# Substitutions in a Nanobody Against a DUF4286 Protein

The target was a DUF4286 domain-containing protein from unclassified Flavobacteriaceae.

Target sequence: MILYNITCNVEAAAEKNWLEWVDPQLQEWSKSENLKSTTLLQLKSNSPSDEVIYALQFHIADPDILQKFLTKEEPLIKEEINKKFGESVLHFSSQLQILKEYQ

Starting nanobody, numbered sequentially along the chain: QVQLQESGGGLVQPGGSLRLSCAASGFTLFFYVTSWVRQAPGKGLEVVSDIAPLFGNTYYADSVRGRFTISRDNAKNTLYLQMNSLKPEDTAVYYCAKKRFSGGRLTLDYRGPGTQVTVSS

Folding the sequences together gives this model.
């Protein structure tokens, strides 16, 4: 299982509009046959900040499916984020291999 | 109360290596884009490398890619720059920086006093 993560650095003034947009957008993206699931996370902080960190996480079954996602879907996802929130959201992508899940 | 303090600069011969350190206080490195920037004599600031919050995605200037490595130790709240295969054109004051993203721009929020790196025979 591969976790494809997009870290989103969101300006605090834009947070409400970001959440209102990204929630239904993730629901739509989650319908892709290339994805097992999607998860929206917020990084909790003890300190006030003018920036808030979110993570958009895409669970992908294997490397072959990841390649399809990276070629067909991921550029469109980044394009939509940039088009709507390019002034207030900076984003970074990471690929993680899930080695084990423990019960 | 944000403070950034660089160390590890010095005089080194071409082909040599140095490791720069930056101790941060007043903020947690893990939550911000943090960077090494440099200023060569008579030049403007050049971004050498960035490291992103959370998973630490990295950026490198073309002039240093493959030779320099940015990293951080979250437990020590310390940023590092490993510099290998140093060249005379790497001679500069190196600054550690905390960046801020606002209005579509990633700008320097705070930086330290810098540490001198001199690469010379």
């Amino acid at each position: 299982m591969i976790l494809y993560n997009i870290t989103c650095n969101v300006e605090a003034a834009a947070e409400k509009n970001w959440l209102e947009w990204v929630d239904p957008q993730l629901q739509e993206w989650s319908k892709s046959e290339n994805l097992k699931s999607t998860t929206l996370l917020q990084l909790k902080s003890n300190s006030p900040s003018d920036e808030v960190i979110y993570a958009l996480q895409f669970h992908i079954a294997d490397p072959d499916i990841l390649q399809k996602f990276l070629t067909k879907e991921e550029p469109l996802i980044k394009e939509e984020i940039n088009k709507k929130f390019g002034e207030s959201v900076l984003h970074f992508s990471s690929q993680l291999q899930i080695l084990k899940e423990y019960q | 109360q944000v403070q950034l303090q660089e160390s590890g600069g010095g005089l080194v011969q071409p082909g040599g290596s140095l490791r720069l350190s930056c101790a941060a206080s007043g903020f947690t490195l893990f939550f911000y884009v943090t960077s090494w920037v440099r200023q060569a004599p008579g030049k403007g600031l050049e971004v050498v490398s960035d490291i992103a919050p959370l998973f630490g995605n990295t950026y490198y200037a073309d002039s240093v890619r493959g030779r320099f490595t940015i990293s951080r130790d979250n437990a020590k709240n310390t940023l590092y720059l490993q510099m290998n295969s140093l060249k005379p054109e790497d001679t500069a004051v190196y600054y550690c920086a905390k960046k801020r993203f606002s209005g579509g721009r990633l700008t320097l929020d705070y930086r330290g006093p810098g540490t001198q790196v001199t690469v010379s025979s």

All structures and effects on binding described here were computed, not measured.

## CDR2 and CDR3 on the target's strands

Mutant 1 was N57H + S102N. Binder Asn57 lay against target Phe92 and hydrogen-bonded to Ser94 and the Ser93 backbone, while binder Ser102 hydrogen-bonded to target Glu11. The calculation strongly disfavored the pair relative to the parent, the best design so far. No reliable binding geometry emerged, possibly because the larger side chains could not reproduce those bonds.

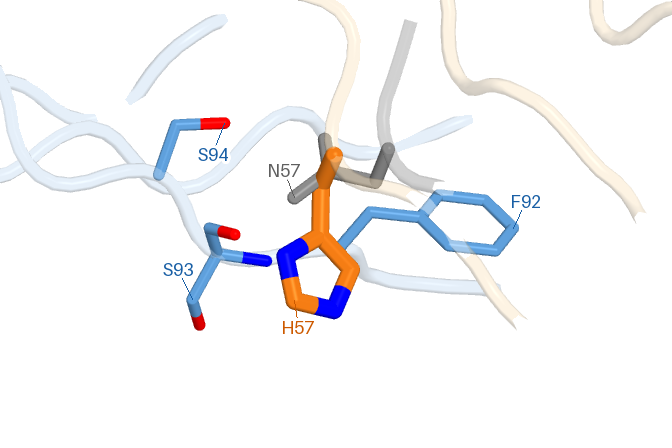
N57H, with the old side chain in gray, the new one in orange, and target Phe92, Ser93 and Ser94 in blue. Each close-up shows one of several predicted models, with close polar atoms joined by dashes; the text counts only contacts that most of the models share.

Mutant 2 combined P53L + F101R. Binder Pro53 touched target Ile53 and Phe92; binder Phe101 rested on target Glu87 through Leu90, its backbone hydrogen-bonded to Glu51. This was a far poorer predicted binder. Its placement was uncertain, though a charge may be ill suited to the partly nonpolar site of the ring.

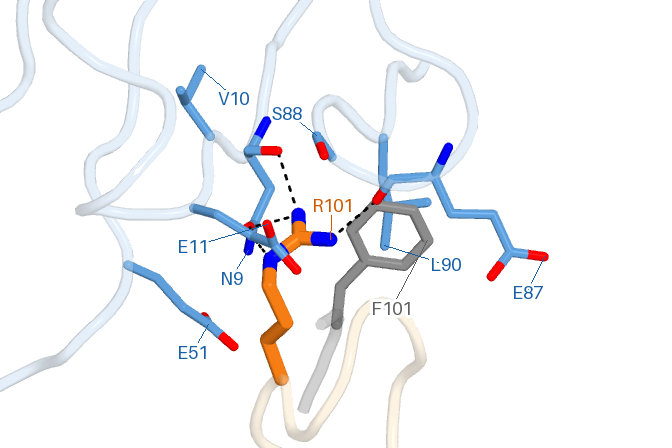
F101R near target Glu11, Glu51, Glu87, Ser88 and Leu90.

In mutant 3, L54V + G104Y replaced a leucine touching target Thr7 and a glycine bonded backbone to backbone with target Glu87. The combination was predicted to be highly deleterious. No dependable complex was obtained, but tyrosine may have hindered the close backbone approach that glycine allows.

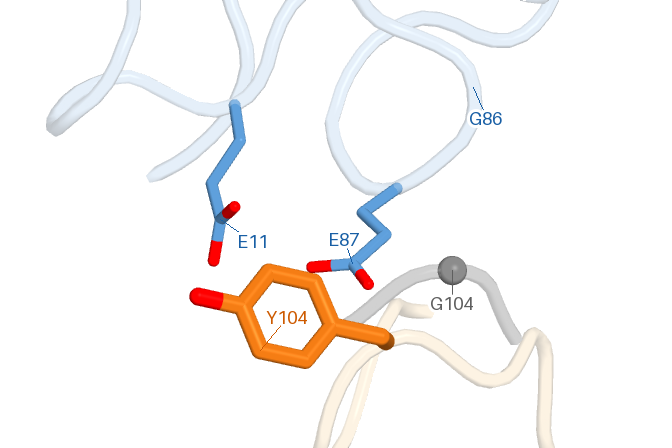
G104Y overlaid on the parent's pose, beside target Glu11, Gly86 and Glu87.

Mutant 4 carried F101Q alone, removing the ring that covered target Glu87 through Leu90. The calculation strongly disfavored it and could not place the nanobody with confidence. Polar, flexible glutamine probably could not replace a broad hydrophobic surface.

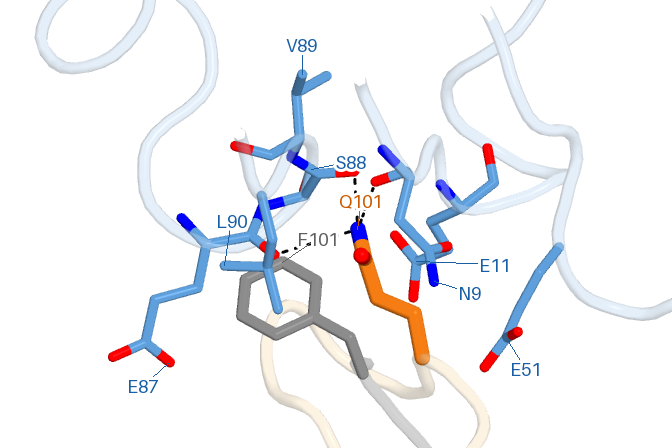
F101Q beside target Glu51 and Glu87 through Leu90.

Mutant 5, L54Y + F101V, altered the same ring and the leucine on target Thr7. It was a much poorer predicted binder, with no well-defined complex. Valine may have been too short or tyrosine too bulky; their effects could not be separated.

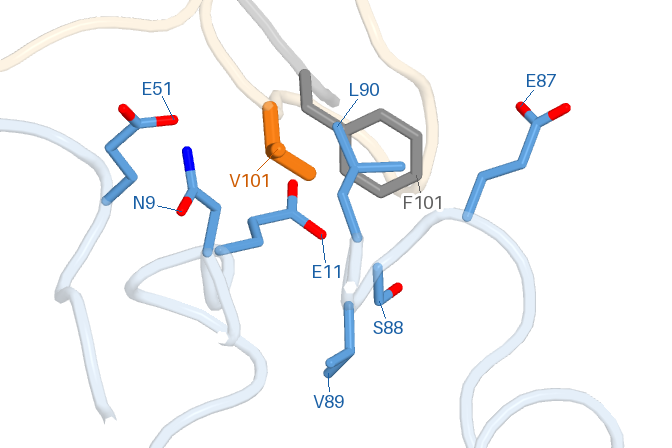
F101V with target Glu51 and Glu87 through Leu90.

## CDR1 and the CDR3 backbone

Mutant 6 was F31S + L108I. Binder Phe31 leaned on target Leu43 and Ser45, whereas binder Leu108 had no persistent target contact. The pair was predicted to be beneficial, and this mutant became the parent. Ser31 only grazed target Leu43 and Ile53, and Ile108 made no lasting contact, so the contacts did not explain the gain.

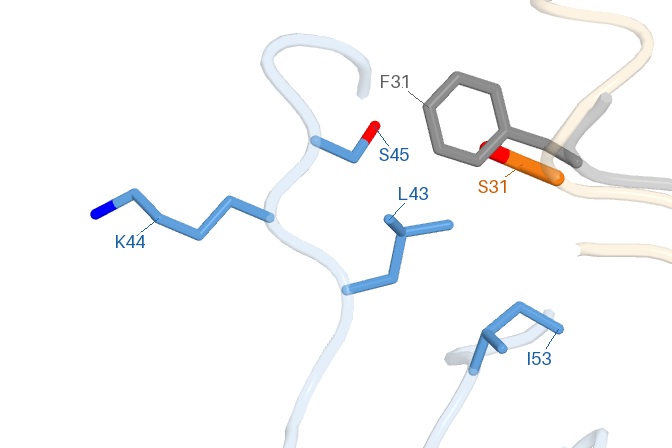
F31S near target Leu43, Ser45 and Ile53.

Mutant 7, F101N + G103L, replaced the CDR3 ring and a glycine that, in this parent, hydrogen-bonded to the backbone of target Glu87. It was heavily disfavored by the calculation. Asn101 bonded to the backbones of target Asn9 and Ser88 and still touched Leu90, while the Leu103 backbone bonded to target Glu11. Both binder backbone links to Glu87 disappeared, as did the hydrogen bonds of binder Tyr32 and Ser102. The new bonds apparently could not compensate.

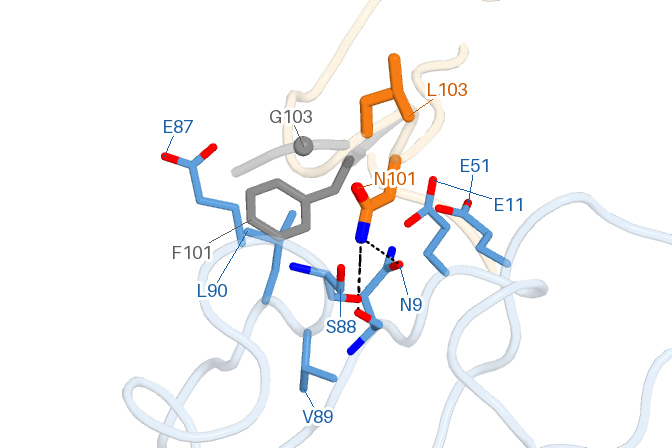
F101N + G103L among target Asn9, Glu11, Glu87, Ser88 and Leu90.

In mutant 8, S31W + P53S changed the serine grazing target Leu43 and Ile53 and the proline against target Ile53 and Phe92. The result was a poorer predicted binder. Trp31 spread over target Leu43, Lys44 and Ser45, and Ser53 traded nonpolar packing for a hydrogen bond to target Asn9. Either the added bulk or the loss of rigid proline could have been responsible.

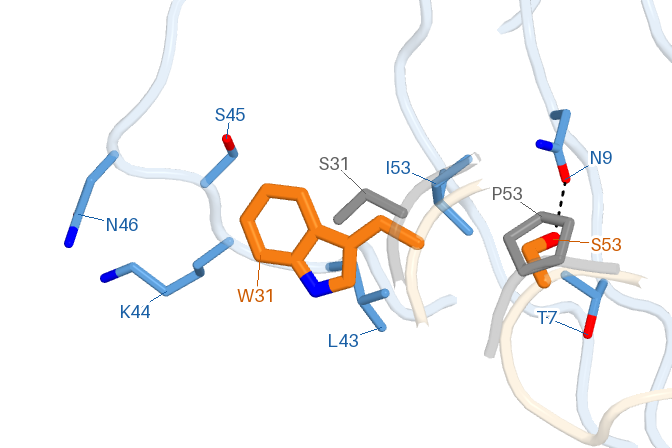
S31W + P53S with target Asn9, Leu43, Lys44, Ser45 and Ile53.

Mutant 9 was Y32H + R100N. Binder Tyr32 hydrogen-bonded to target Ser49 and touched Glu51; binder Arg100 only brushed target Asp50 and Glu51 in this parent. The pair was predicted to be neutral and was not kept. His32 lay against both acidic residues, and Asn100 skimmed Glu51. This polar edge may accept several polar side chains.

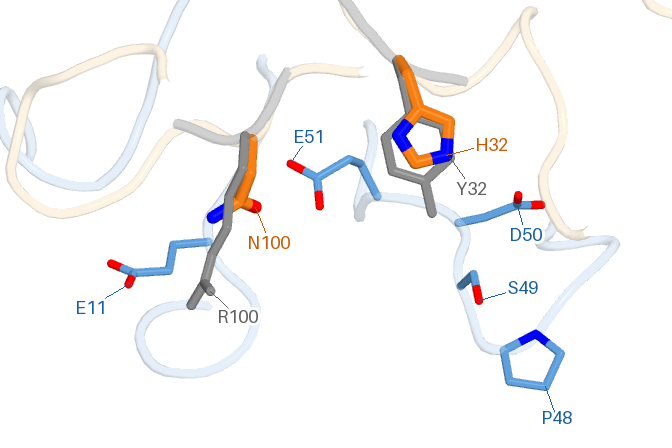
Y32H + R100N beside target Ser49, Asp50 and Glu51.

Mutant 10, G103P, changed just one of the glycines bonded to the backbone of target Glu87. It was predicted to be strongly deleterious. Pro103 scarcely reached target Glu11, and binder Ser102 and Gly104 lost their hydrogen bonds, although Leu54 and Phe101 gained packing. Proline lacks an amide hydrogen and restricts the backbone, which probably reshaped the loop.

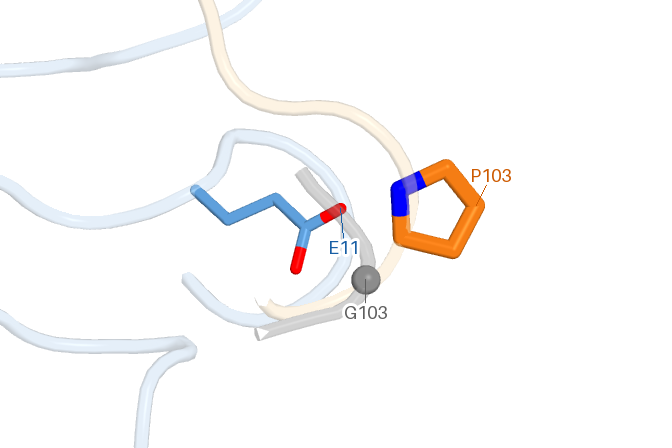
G103P near target Glu11, with the parent overlaid on the new pose.

Mutant 11, K99A + G103N, replaced that glycine and a lysine in marginal contact with target Glu51. The calculation strongly disfavored it and gave no trustworthy pose. As with leucine and proline, the result suggested that binder position 103 needed glycine's conformational freedom, although K99A may have contributed.

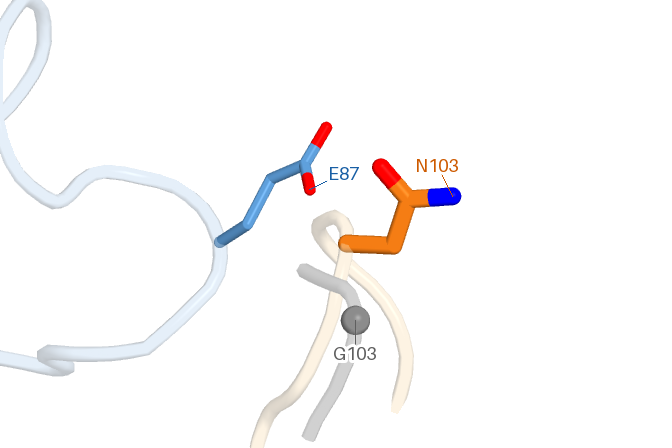
G103N overlaid on the parent's pose, beside target Glu87.

Mutant 12 carried G104H, at the other glycine bonded to target Glu87. It was a far poorer predicted binder. His104 kept only a glancing contact with Glu87, binder Tyr32 and Ser102 lost their hydrogen bonds, and Phe101 exchanged target Val89 for Asn9 and Glu11. A large side chain here, like the earlier tyrosine, probably displaced the loop.

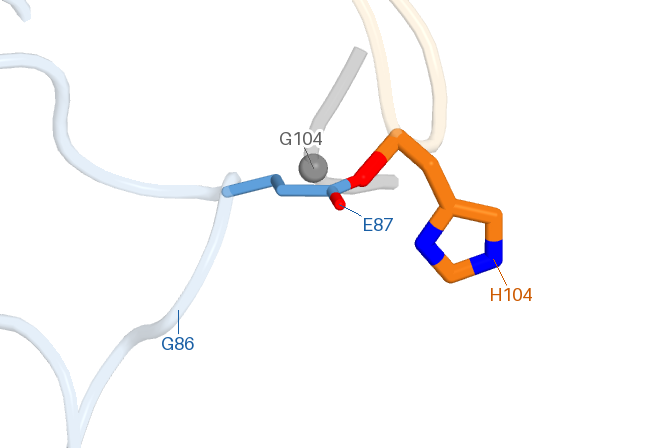
G104H beside target Gly86 and Glu87.

Mutant 13 was T28D + S31G. Binder Thr28 had no stable target contact, and Ser31 lightly touched target Leu43 and Ile53. Favored by the calculation, this mutant became the parent. Asp28 found no steady partner, and Gly31 merely brushed target Asn9, Leu43 and Ile53. A small residue at position 31 may help CDR1 settle, but no mutant isolated that effect.

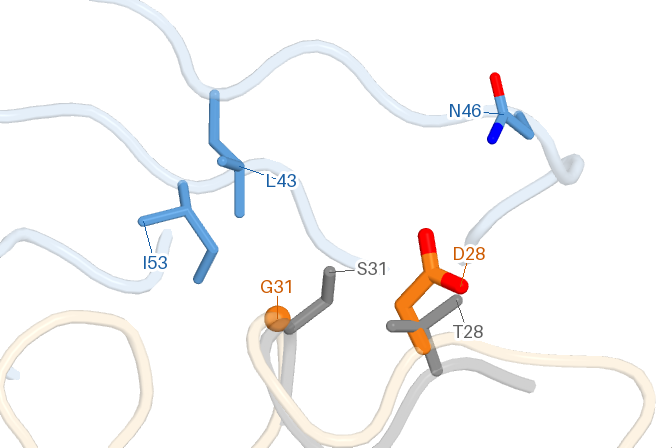
T28D + S31G with target Leu43, Asn46 and Ile53.

## The nonpolar contacts of CDR2

Mutant 14, L54V + L106I, altered two binder leucines: Leu54, now against target Thr7 and Leu43, and Leu106, against target Leu90. The pair was predicted to be highly deleterious. Val54 retained only Thr7, Ile106 hardly reached Leu90, and binder Asn57 lost its packing with target Phe92. Leucine's shape probably mattered, since both replacements were nonpolar but branched nearer the backbone.

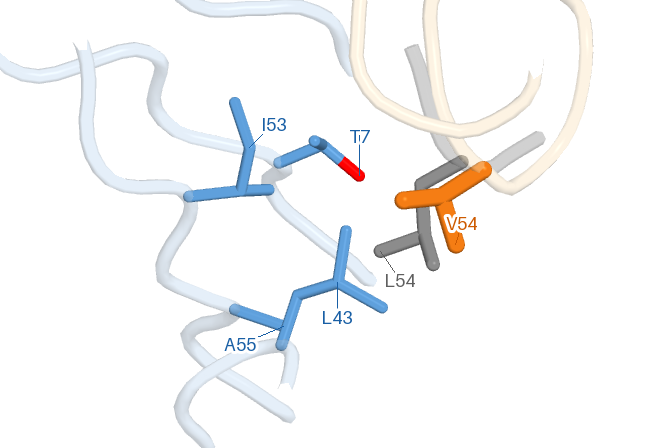
L54V among target Thr7, Leu43, Ile53 and Ala55.

In mutant 15, F55H replaced a ring lying across target Asn5, Ser94 and Leu96. The calculation strongly disfavored it. His55 kept those neighbors and added hydrogen bonds to Asn5 and Ser94, while binder Asn57 no longer packed against target Phe92. The bonds may not have repaid the cost of removing water from a more polar ring.

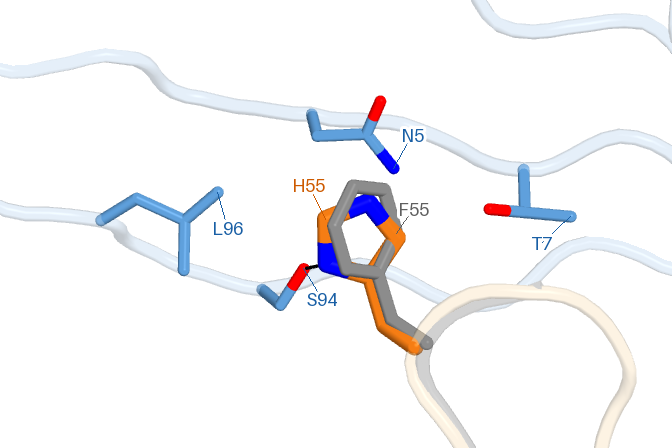
F55H against target Asn5, Ser94 and Leu96.

Mutant 16 combined G26Y + L54H. Binder Gly26 had no regular target partner, whereas Leu54 touched target Thr7 and Leu43. This much poorer predicted binder could not be reliably positioned. Histidine may have fitted the leucine's site badly, although Leu54 had only been changed alongside other residues.

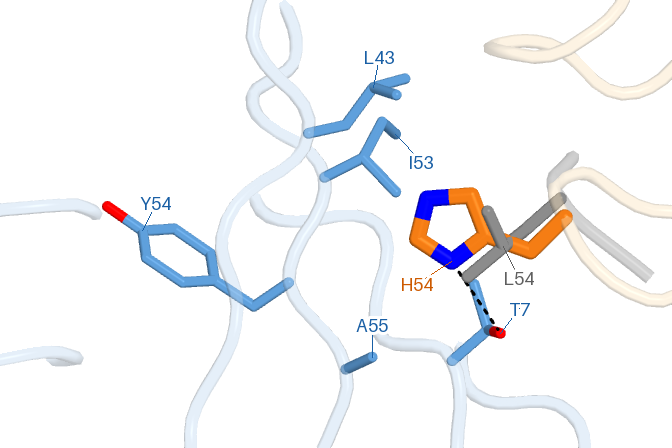
L54H near target Thr7, Leu43 and Ile53.

## CDR3 and its acidic neighbors

Mutant 17 carried K99R, at the lysine that lightly touched target Glu51. The substitution was predicted to be beneficial and entered the parent. Arg99 likewise only grazed Glu51, so no new contact explained the gain. Its more widely spread charge may have suited the acidic surroundings.

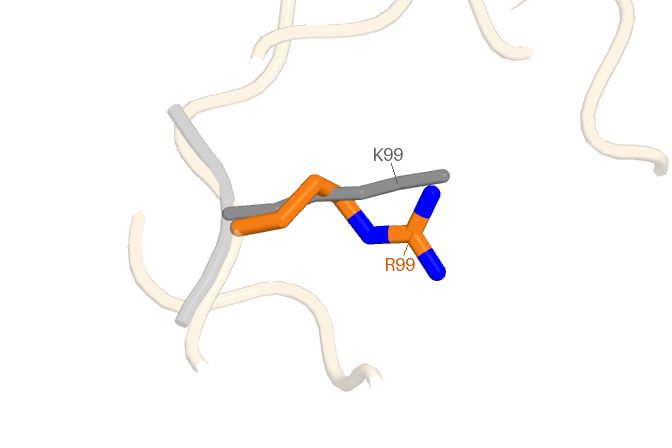
K99R, with no target residue close enough to be drawn.

Mutant 18 was F101L + S102R. Binder Phe101 now covered target Gly86 through Leu90, and Ser102 hydrogen-bonded to target Glu11. The calculation disfavored the pair. Leu101 touched target Glu11, Ser88 and Leu90, while Arg102 made little contact with Glu11. Binder Gly103 and Gly104 switched their bonds from target Glu87 to Glu11, and binder Val33 lost target Phe92. Leucine seemed to replace the ring only in part, though arginine may also have moved the loop.

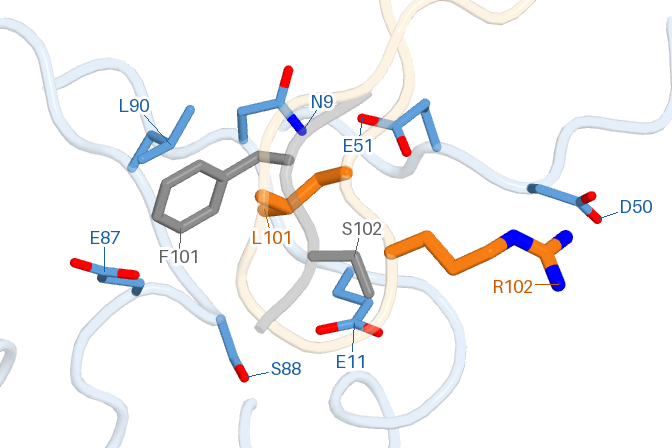
F101L + S102R among target Glu11, Glu87, Ser88 and Leu90.

## The whole interface

The best design was mutant 17, which differed from the start by T28D + F31G + K99R + L108I. It was a far better predicted binder than the starting nanobody, and its interface was modelled with moderate confidence.

Final sequence: QVQLQESGGGLVQPGGSLRLSCAASGFDLFGYVTSWVRQAPGKGLEVVSDIAPLFGNTYYADSVRGRFTISRDNAKNTLYLQMNSLKPEDTAVYYCAKRRFSGGRLTIDYRGPGTQVTVSS

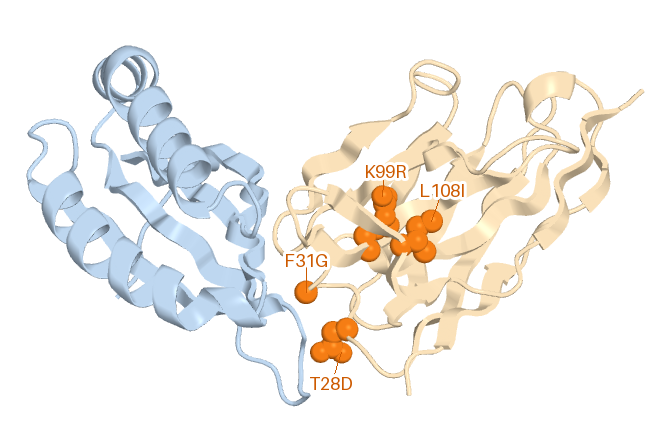
The final complex, with the target in pale blue, the binder in pale orange and side chains that differ from the start as orange spheres.

The predictions favored hydrophobic side chains on the target's strands. The clearest cases were binder Phe101, spanning target Gly86 through Leu90, and binder Phe55, on target Asn5, Ser94 and Leu96. They also favored glycine at binder positions 103 and 104, where the backbone bonded to target Glu87, and arginine over lysine at position 99.

Paired substitutions gave less direct support for binder Pro53, Leu54 and Leu106 as packing residues, Asn57 and Ser102 as compact hydrogen-bonding residues, and a small residue at position 31. Binder positions 32 and 100 appeared more tolerant. By these predictions, the changes to avoid were replacing the two CDR3 glycines and trading well-fitted nonpolar side chains for polar ones, even when the trade added hydrogen bonds.